# Designing a nanobody against ribosomal RNA-processing protein 40

Target, ribosomal RNA-processing protein 40 from leotiomyceta: MAAVGPFVLPGDDIDPSLIPSHPKLPLRLGPGLRHVPPRDIKPTIAGNLAIDAKKNSIWVDQSRGRYVPSVGDLVIGTVQRSAQEAFLVHLADYSAAVLLPQFSFELASKKNRPQLPSGALVYARVASAEKHMDAELECVNPSTGKADGLGPLTGGMLFTISLGMARRLLMPRSAEEGKVVVLDELGSLGAAFETAVGRNGRLWVNSESVKTIIAVGRAVQQTDEGSLTVDEQQKLVRKLIKDLS

Starting nanobody, numbered sequentially along the chain: QVQLQESGGGTVQPGGSLKLSCSAAPESDFSRYDLGWFRQAPGQEREFVAGIRASSDATYYADSVKGRFTISRDNAMNAVYLQMNSVKAEDTAVYYCAASSAGGRPSLIQSYDYWGQGTQVTVSS

A model of the two together, with the target as the first chain:
């Protein structure tokens, strides 16, 4: 398991006490660190130090950055309030609200307006993200007029995951690198649940069983926090499935 | 890899019925996948029609087909079906079978990892 070290910036001095040592393994410098002869180690990027003493490894972990909306991103928002023609929606606890137009829902009209109270969760796509303007969201596919799985998320629970994990969970199966199998394994071993993943580091999980909701959400978080390998993910899932039965 | 193959498409009169099938090679285990049907009319993007969960066999339908179409699966035959009843002209499309192992939202196209080549359904009078 990697320990989380302090936040560093390019060029910072690293406290020598944080550098692991091992009687048999050579020190491994991972991404974001470089050796500066004769003995110094310097960050080349910003992030938190990550230390794995068992593997005698140290690197910089960048997966905790702030979410920046990009057109086409799937996100989970929290409704702050309704405005005249839009909902104001937060994508993160400390960010300015973005707009979700009331007519960007399936079958929405002046006669059929969506009802989203404060605190409601919404699954949406980023429709615009220009540098000079606030981002806008949509809960409809404008080409078909269908929601296509977007819209209010009712019930369930929201879990926070890293931006890196959110990206990996949304990657197509054809991508060979960064495989995350934890949800696949849970589903194939009989857990009944639904998820939605937002590029803004949010995971929504729903099931008829609160125990299942928590197990699924925590399994993804543990995979993320521990950088679990495929084999470790499979072992975690088998344990969780036993506990649910 | 799961390789999906649709069959059963063709021409049907309005109000008629048609049954689509989707199968995979015997080495694939359909029982571990959520399965879905999508369709794409000319000039349109692919849209959700129906889905069925691996673990619970819970079914989901687009509003436009609810009550007229039925999705079912036969894990022994490694197959999923779409029974289309009371068909309308607007049901004319290429129908695609899809599979997912990740438990995503049934109507979200990004939830599905594997896709068939499609089968044409034409509703004409």
């Amino acid at each position: 398991m990697a320990a989380v070290g302090p936040f560093v910036l390019p060029g910072d001095d690293i406290d020598p006490s944080l550098i692991p040592s091992h009687p048999k393994l050579p020190l491994r410098l991972g991404p974001g660190l470089r050796h500066v002869p004769p003995r110094d180690i310097k960050p080349t990027i910003a992030g938190n130090l990550a230390i794995d003493a068992k593997k005698n490894s140290i690197w910089v972990d960048q997966s905790r950055g702030r979410y920046v909306p990009s057109v086409g991103d799937l996100v989970i928002g929290t409704v702050q309030r309704s405005a005249q023609e839009a909902f104001l929606v937060h994508l993160a606890d400390y960010s300015a609200a973005v707009l979700l137009p009331q007519f960007s829902f399936e079958l929405a009209s002046k006669k059929n307006r969506p009802q989203l109270p404060s605190g409601a969760l919404v699954y949406a796509r980023v429709a615009s993200a220009e540098k000079h303007m606030d981002a806008e969201l949509e809960c409809v596919n404008p080409s078909t007029g269908k929601a296509d799985g977007l819209g209010p998320l009712t019930g369930g629970m929201l879990f926070t995951i890293s931006l890196g994990m959110a990206r990996r969970l949304l990657m197509p199966r054809s991508a060979e690198e960064g495989k995350v199998v934890v949800l696949d394994e849970l589903g194939s071993l009989g857990a009944a649940f639904e998820t939605a993943v937002g590029r803004n580091g949010r995971l929504w999980v729903n099931s008829e069983s609160v125990k299942t909701i928590i197990a699924v959400g925590r399994a993804v978080q543990q995979t993320d926090e521990g950088s679990l390998t495929v084999d470790e993910q499979q072992k975690l899932v088998r344990k969780l499935i036993k506990d649910l039965s | 890899q799961v390789q999906l193959q649709e069959s059963g498409g063709g021409t049907v009169q309005p109000g008629g019925s048609l049954k689509l099938s989707c199968s995979a090679a015997p080495e694939s285990d359909f029982s571990r996948y959520d399965l879905g049907w999508f369709r794409q009319a000319p000039g349109q993007e692919r849209e959700f029609v129906a889905g069925i969960r691996a673990s619970s066999d819970a079914t989901y339908y687009a509003d436009s087909v609810k009550g007229r179409f039925t999705i079912s699966r036969d894990n022994a035959m490694n197959a999923v079906y779409l029974q289309m009843n009371s068909v309308k002209a607007e049901d004319t499309a290429v129908y695609y079978c899809a599979a997912s192992s990740a438990g995503g939202r049934p109507s979200l196209i990004q939830s599905y990892d594997y896709w068939g080549q499609g089968t044409q359904v034409t509703v004409s009078s």

All structures and changes in binding described here come from prediction, not experiment.

## Design 1: R105E, S107K, Y114E

With R105E, S107K and Y114E in CDR3, predicted affinity decreases sharply from the starting baseline, and no reliable pose emerges. R105 normally packs against the target's Y123, L153, E194 and A196, forms a salt bridge with E194, and hydrogen-bonds to the backbones of G149 and T195. Glutamate would face E194 with a like charge, a plausible cause, although S107 and Y114 change too.

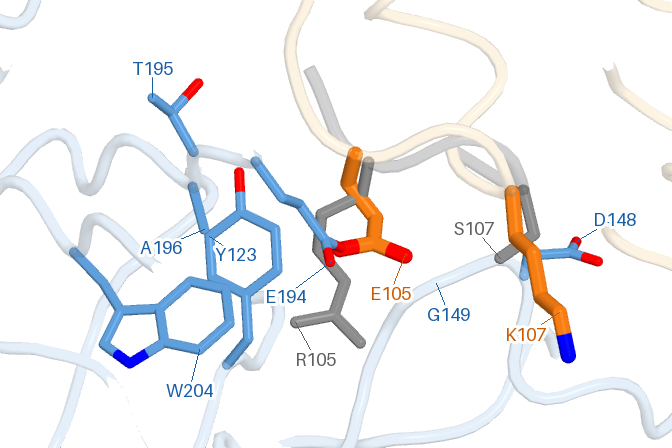
R105E and S107K are overlaid on the earlier pose near target Y123, G149 and E194, with old side chains gray, new ones orange and target residues blue. Here and below, any dashes link polar atoms that lie close in one sampled model; the description keeps to bonds found in a majority of the models.

## Design 2: R32N, R53F, Y114N

Combining R32N in CDR1, R53F in CDR2 and Y114N in CDR3 is predicted to destabilize the complex severely. R32 rests on the target's S188 and hydrogen-bonds to its backbone, which a short asparagine may not reach. R53 only grazes target F193 and E194, as Y114 does R173. Without a credible pose, the cause stays open.

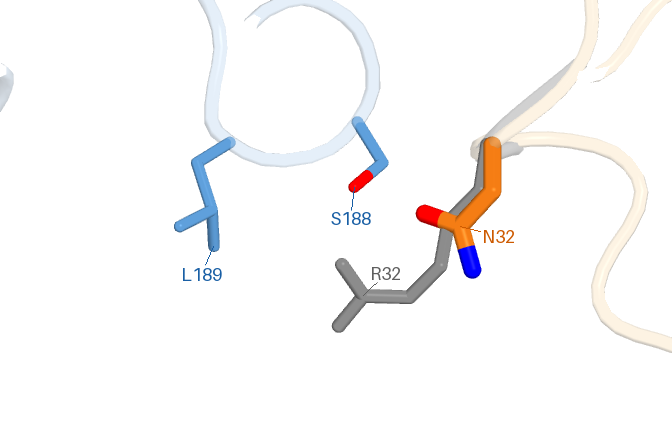
R32N is overlaid on the earlier pose beside target S188 and L189.

## Design 3: A54P

Predicted affinity decreases with A54P in CDR2. Neither alanine nor proline makes lasting contact with the target. Elsewhere, the nanobody's D63 is no longer near the like-charged target E106, which should hardly hurt, so the contacts do not explain the result.

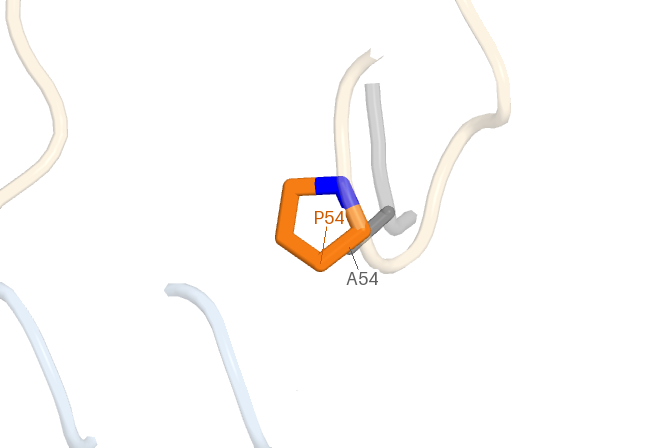
A54P is shown with no target residue close enough to draw.

## Design 4: S107N

S107N in CDR3 leaves predicted affinity essentially unchanged, and the baseline stays. Serine's hydrogen bond to the backbone of target G149 gives way to a faint touch on D148 and G149. That bond therefore seems dispensable.

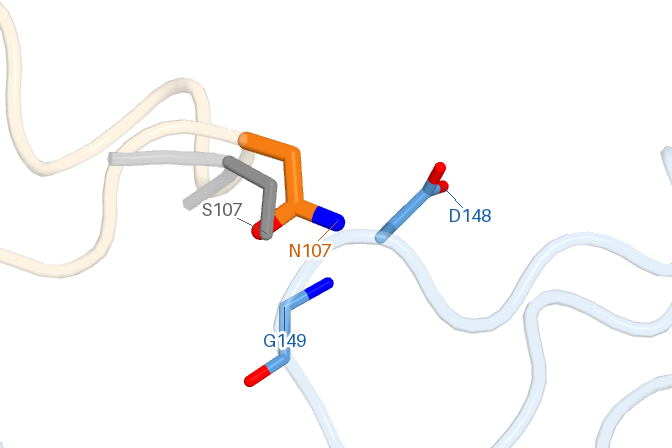
S107N is shown beside target D148 and G149.

## Design 5: S101I, Q110W, D113R

The CDR3 mutations S101I, Q110W and D113R bring a large decrease in predicted affinity, with no dependable pose. Isoleucine cannot reproduce the hydrogen bond from S101 to target D184, and tryptophan adds bulk where Q110 lies against target L74. D113R replaces the salt-bridge partner of target R173 with a like charge. Any of these could contribute.

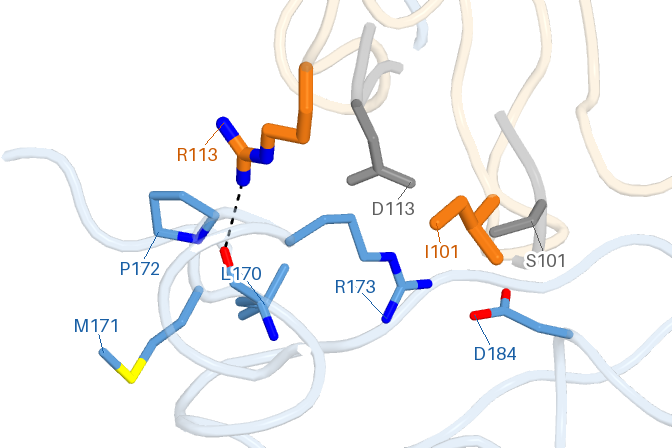
D113R and S101I are shown with target L170, M171, P172, R173 and D184.

## Design 6: S107R

S107R is predicted to stabilize the complex and becomes the baseline. The hydrogen bond to target G149 disappears, and arginine instead packs against the neighboring D148. Its length probably provides contact that serine and asparagine cannot. A positive charge may also suit this acidic spot, though no salt bridge is modelled.

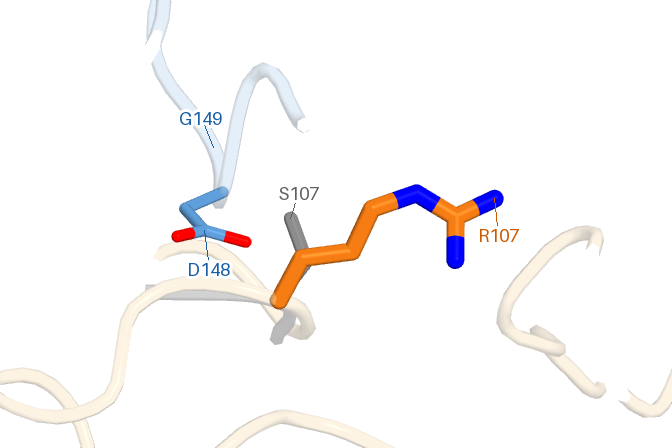
S107R is shown next to target D148 and G149.

## Design 7: S55P, L108F

Predicted affinity decreases steeply when S55P in CDR2 accompanies L108F in CDR3, and the nanobody finds no clear pose. S55 sits against target A192, and L108 against the hydrophobic L74 and Y123. Phenylalanine keeps the nonpolar character but may be the wrong shape, while proline could distort CDR2.

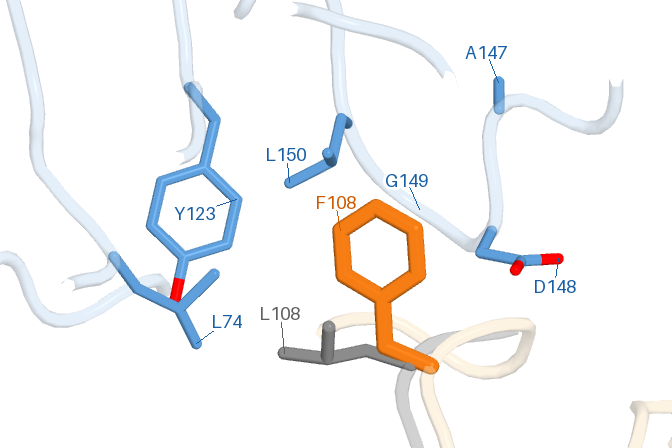
L108F is overlaid on the earlier pose near target L74, Y123 and L150.

## Design 8: R107I, L108F

Together, R107I and L108F are predicted to destabilize the complex greatly, again leaving the pose uncertain. Isoleucine puts a short, nonpolar side chain where arginine meets target D148. L108F recurs with a different partner, which strengthens the suspicion that target L74 and Y123 accommodate a ring poorly, without proving it.

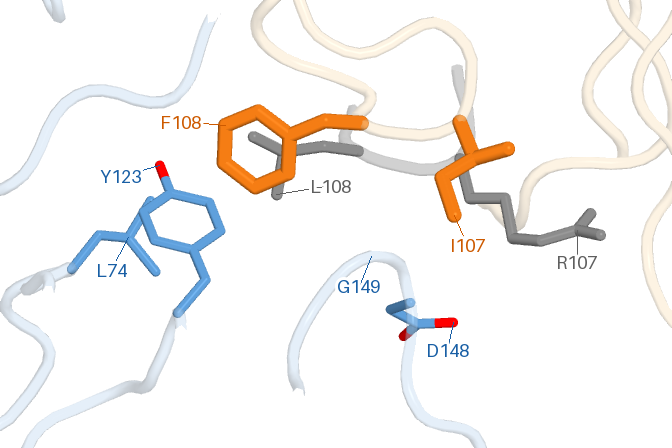
L108F and R107I are shown with target L74, Y123, D148 and G149.

## Design 9: R53N, G103K, P106K

For R53N, G103K and P106K, predicted affinity decreases drastically and no trustworthy pose remains. In this baseline R53 forms a salt bridge with target E194, which asparagine cannot do, and P106 just brushes the same residue. G103 makes a backbone-to-backbone hydrogen bond with T195 in a target strand. Such pairing brings the chains close and may leave no room for lysine.

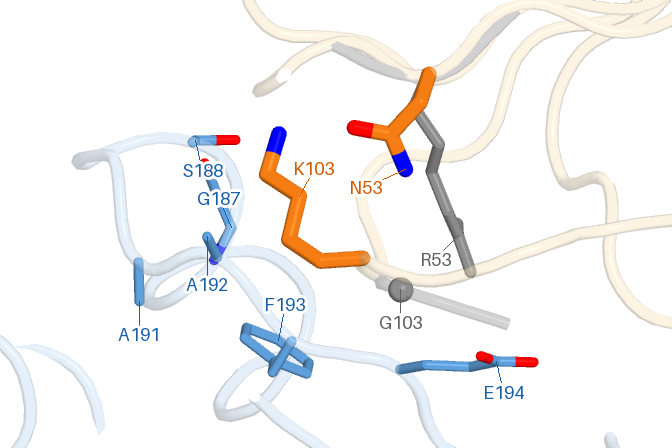
G103K and R53N are overlaid on the earlier pose near target S188, A192, F193 and E194.

## Design 10: G103E, L108Y, Y114L

G103E, L108Y and Y114L are predicted to destabilize the complex heavily, with no convincing pose. Y114 has no persistent contact here, so suspicion falls mainly on the other two. Glutamate could crowd the pairing with target T195 and repel the adjacent E194, while tyrosine brings another ring toward target L74 and Y123.

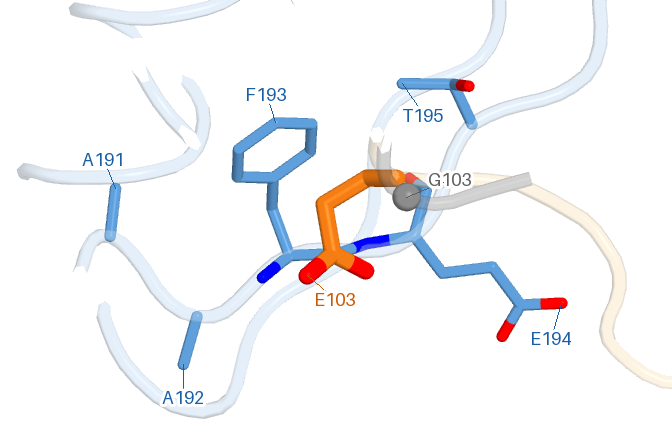
G103E is overlaid on the earlier pose near target F193, E194 and T195.

## Design 11: R105E, P106Y

A large decrease in predicted affinity follows R105E and P106Y, and the pose is unresolved. As in design 1, an acid replaces the arginine that pairs with target E194 and packs on Y123, L153 and A196. Charge reversal is the likely problem, but losing proline's rigidity could also reshape the loop.

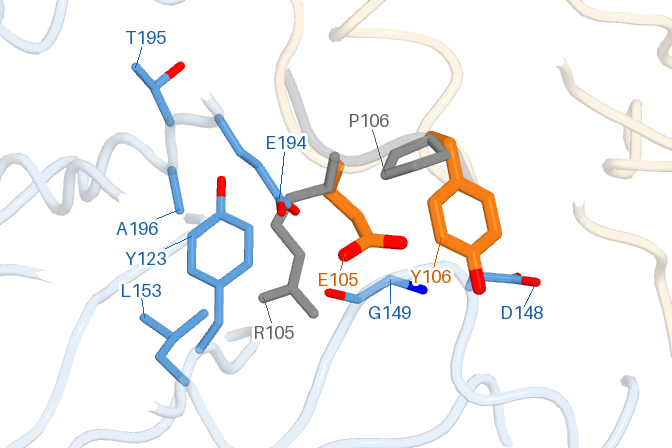
R105E and P106Y are overlaid on the earlier pose near target Y123, L153, E194 and A196.

## Design 12: R32G, Q110F

R32G with Q110F is predicted to destabilize the complex substantially, yielding no firm pose. Glycine removes the side chain that lies along target S188, and phenylalanine replaces a glutamine that now scarcely reaches target L74. Their effects cannot be separated.

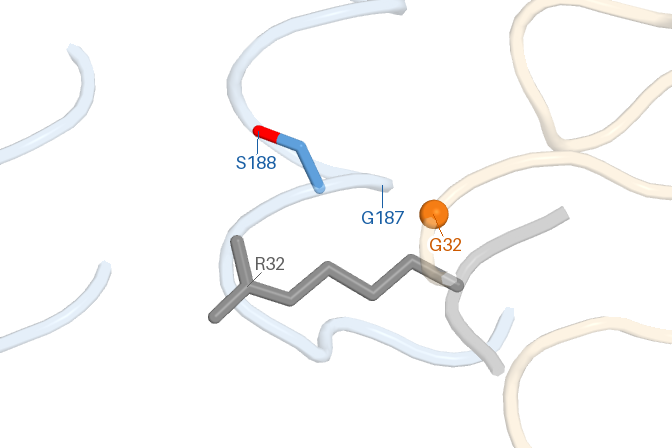
R32G is shown beside target G187 and S188.

## Design 13: R32K, D113H

Predicted affinity increases with R32K and D113H, and both enter the baseline. K32 still packs on target S188 but loses the hydrogen bond to its backbone. H113 still packs on target R173 but loses the salt bridge. The contacts offer no clear reason for the gain, though they suggest that neither polar interaction is essential.

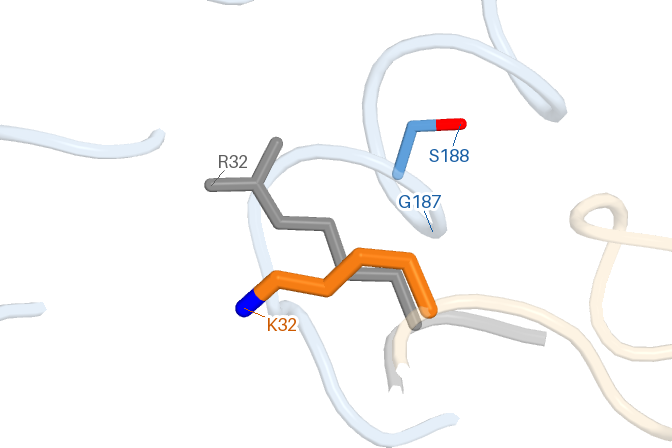
R32K is shown beside target G187 and S188.

## Design 14: A54P, S100A, S101R

Adding A54P, S100A and S101R is predicted to stabilize the complex, and all three carry forward. S101 has only local contacts, with target D184 and S188. R101 reaches further, forming salt bridges with target E176 and D184, hydrogen-bonding to the backbones of R168, M171 and V180, and packing on L169 and R173. Arginine suits such a site because its positive tip can donate hydrogen bonds in several directions.

The pose also shifts. P54 now rests on target G187, while position 100 still has no lasting contact. K32 gains a salt bridge with target E185, Q110 bonds to the backbone of target G72, and A102 trades its bond with target T195 for one with D184. R53 loses its salt bridge with target E194.

R101 is the most plausible driver, but no variant isolates it. A54P, unfavorable alone in design 3, may either help in this pose or simply be carried along.

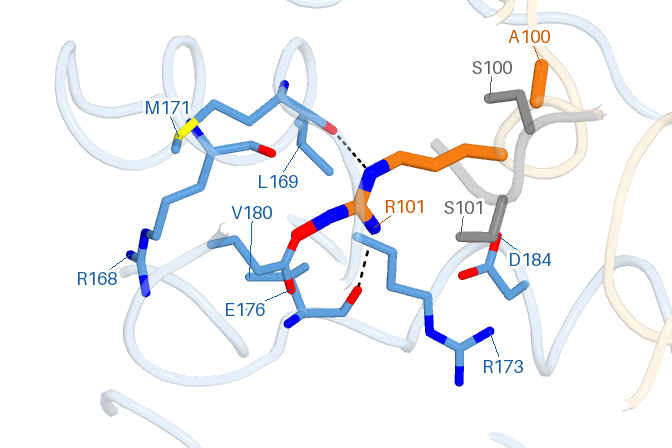
S101R and S100A are shown with the old binder overlaid on the new pose, near target R168, M171, E176, V180 and D184.

## Design 15: H113D

When H113D restores the original aspartate, predicted affinity decreases, so histidine stays. In the shifted pose, H113 hydrogen-bonds to the backbone of target L170 and packs on M171 and P172. Aspartate contacts P172 and regains the salt bridge with R173, also bonding to its backbone. However, R101 loses its bonds to target R168 and M171, and Q110 loses its bond to G72. The salt bridge apparently cannot repay the disturbance to the surrounding network.

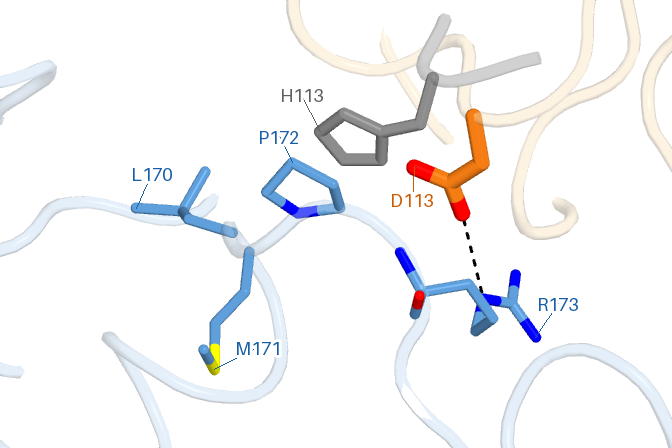
H113D is shown with target L170, M171, P172 and R173.

## Design 16: R101Y, A102R, R105W

R101Y, A102R and R105W are predicted to destabilize the complex profoundly, and no pose can be trusted. Aromatic rings cannot replace the salt bridges from R101 to target E176 and D184, or from R105 to target E194. A102R also adds bulk where the nanobody's backbone bonds to target D184.

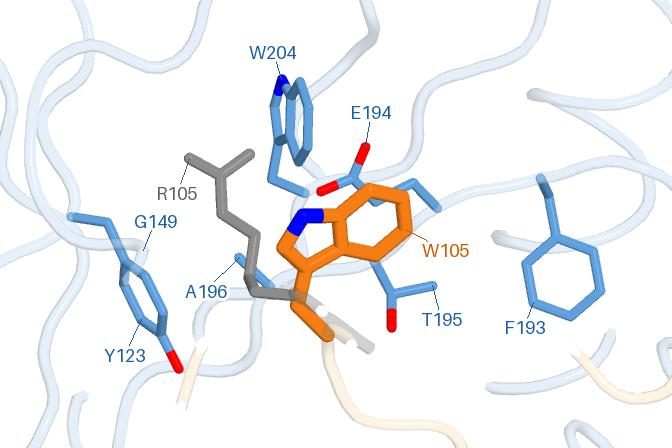
R105W is overlaid on the earlier pose near target Y123, E194, A196 and W204.

## Design 17: G103S, R107Y, Y114F

With G103S, R107Y and Y114F, predicted affinity decreases sharply and the pose is undefined. Even serine may hinder the close approach of G103 to target T195, and R107Y removes the positive charge beside target D148. Y114 now packs on target P172 and hydrogen-bonds to R173 and S174, bonds that phenylalanine, lacking the hydroxyl, probably cannot fully keep.

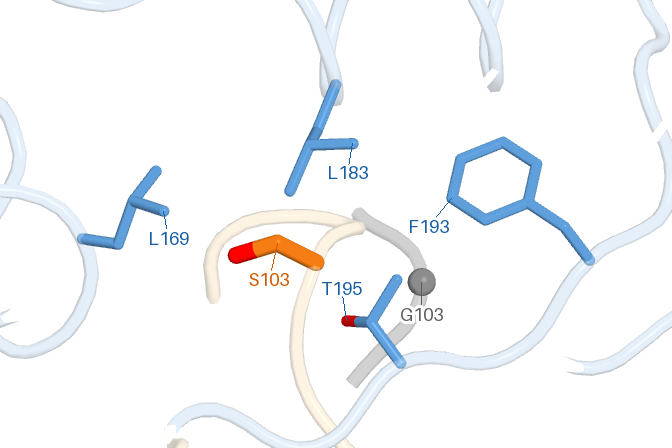
G103S is overlaid on the earlier pose near target L169, L183, F193 and T195.

## The resulting nanobody

Design 14 is the best overall, carrying R32K, A54P, S100A, S101R, S107R and D113H. Its modelled interface is well defined, and predicted affinity increases greatly over the start.

Final sequence: QVQLQESGGGTVQPGGSLKLSCSAAPESDFSKYDLGWFRQAPGQEREFVAGIRPSSDATYYADSVKGRFTISRDNAMNAVYLQMNSVKAEDTAVYYCAAARAGGRPRLIQSYHYWGQGTQVTVSS

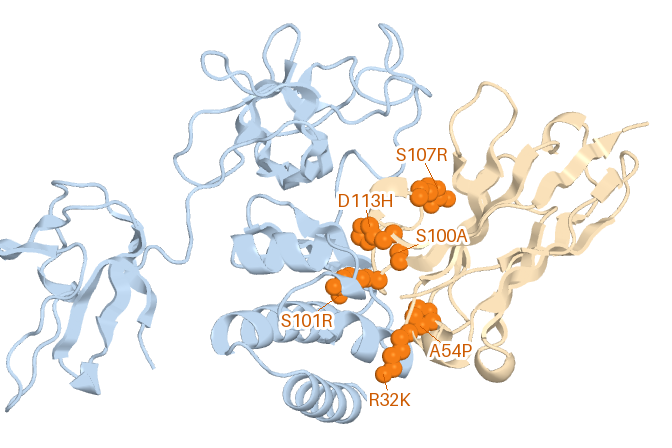
The final complex is shown with the target pale blue, the nanobody pale orange and side chains that differ from the start as orange spheres.

## What this target wants from a binder

The predictions favor an interface carried by CDR3, with long, basic side chains facing the target's acids: R101 at E176 and D184, R105 at E194, and R107 against D148. From CDR1, K32 adds a salt bridge with target E185.

They also favor glycine at 103 for backbone pairing with target T195, and leucine at 108 against target L74 and Y123. Uncharged polar side chains complete the modelled fit, with Q110 bonding to target G72 and R125, and H113 and Y114 lining the target stretch from L170 to S174.

The predictions argue against a charged residue at 113, replacing arginine at 105, any side chain at 103, and aromatic rings at 108 or 110. Apart from aspartate at 113, these warnings rest on combined mutations, so they mark likely risks whose individual costs remain unknown.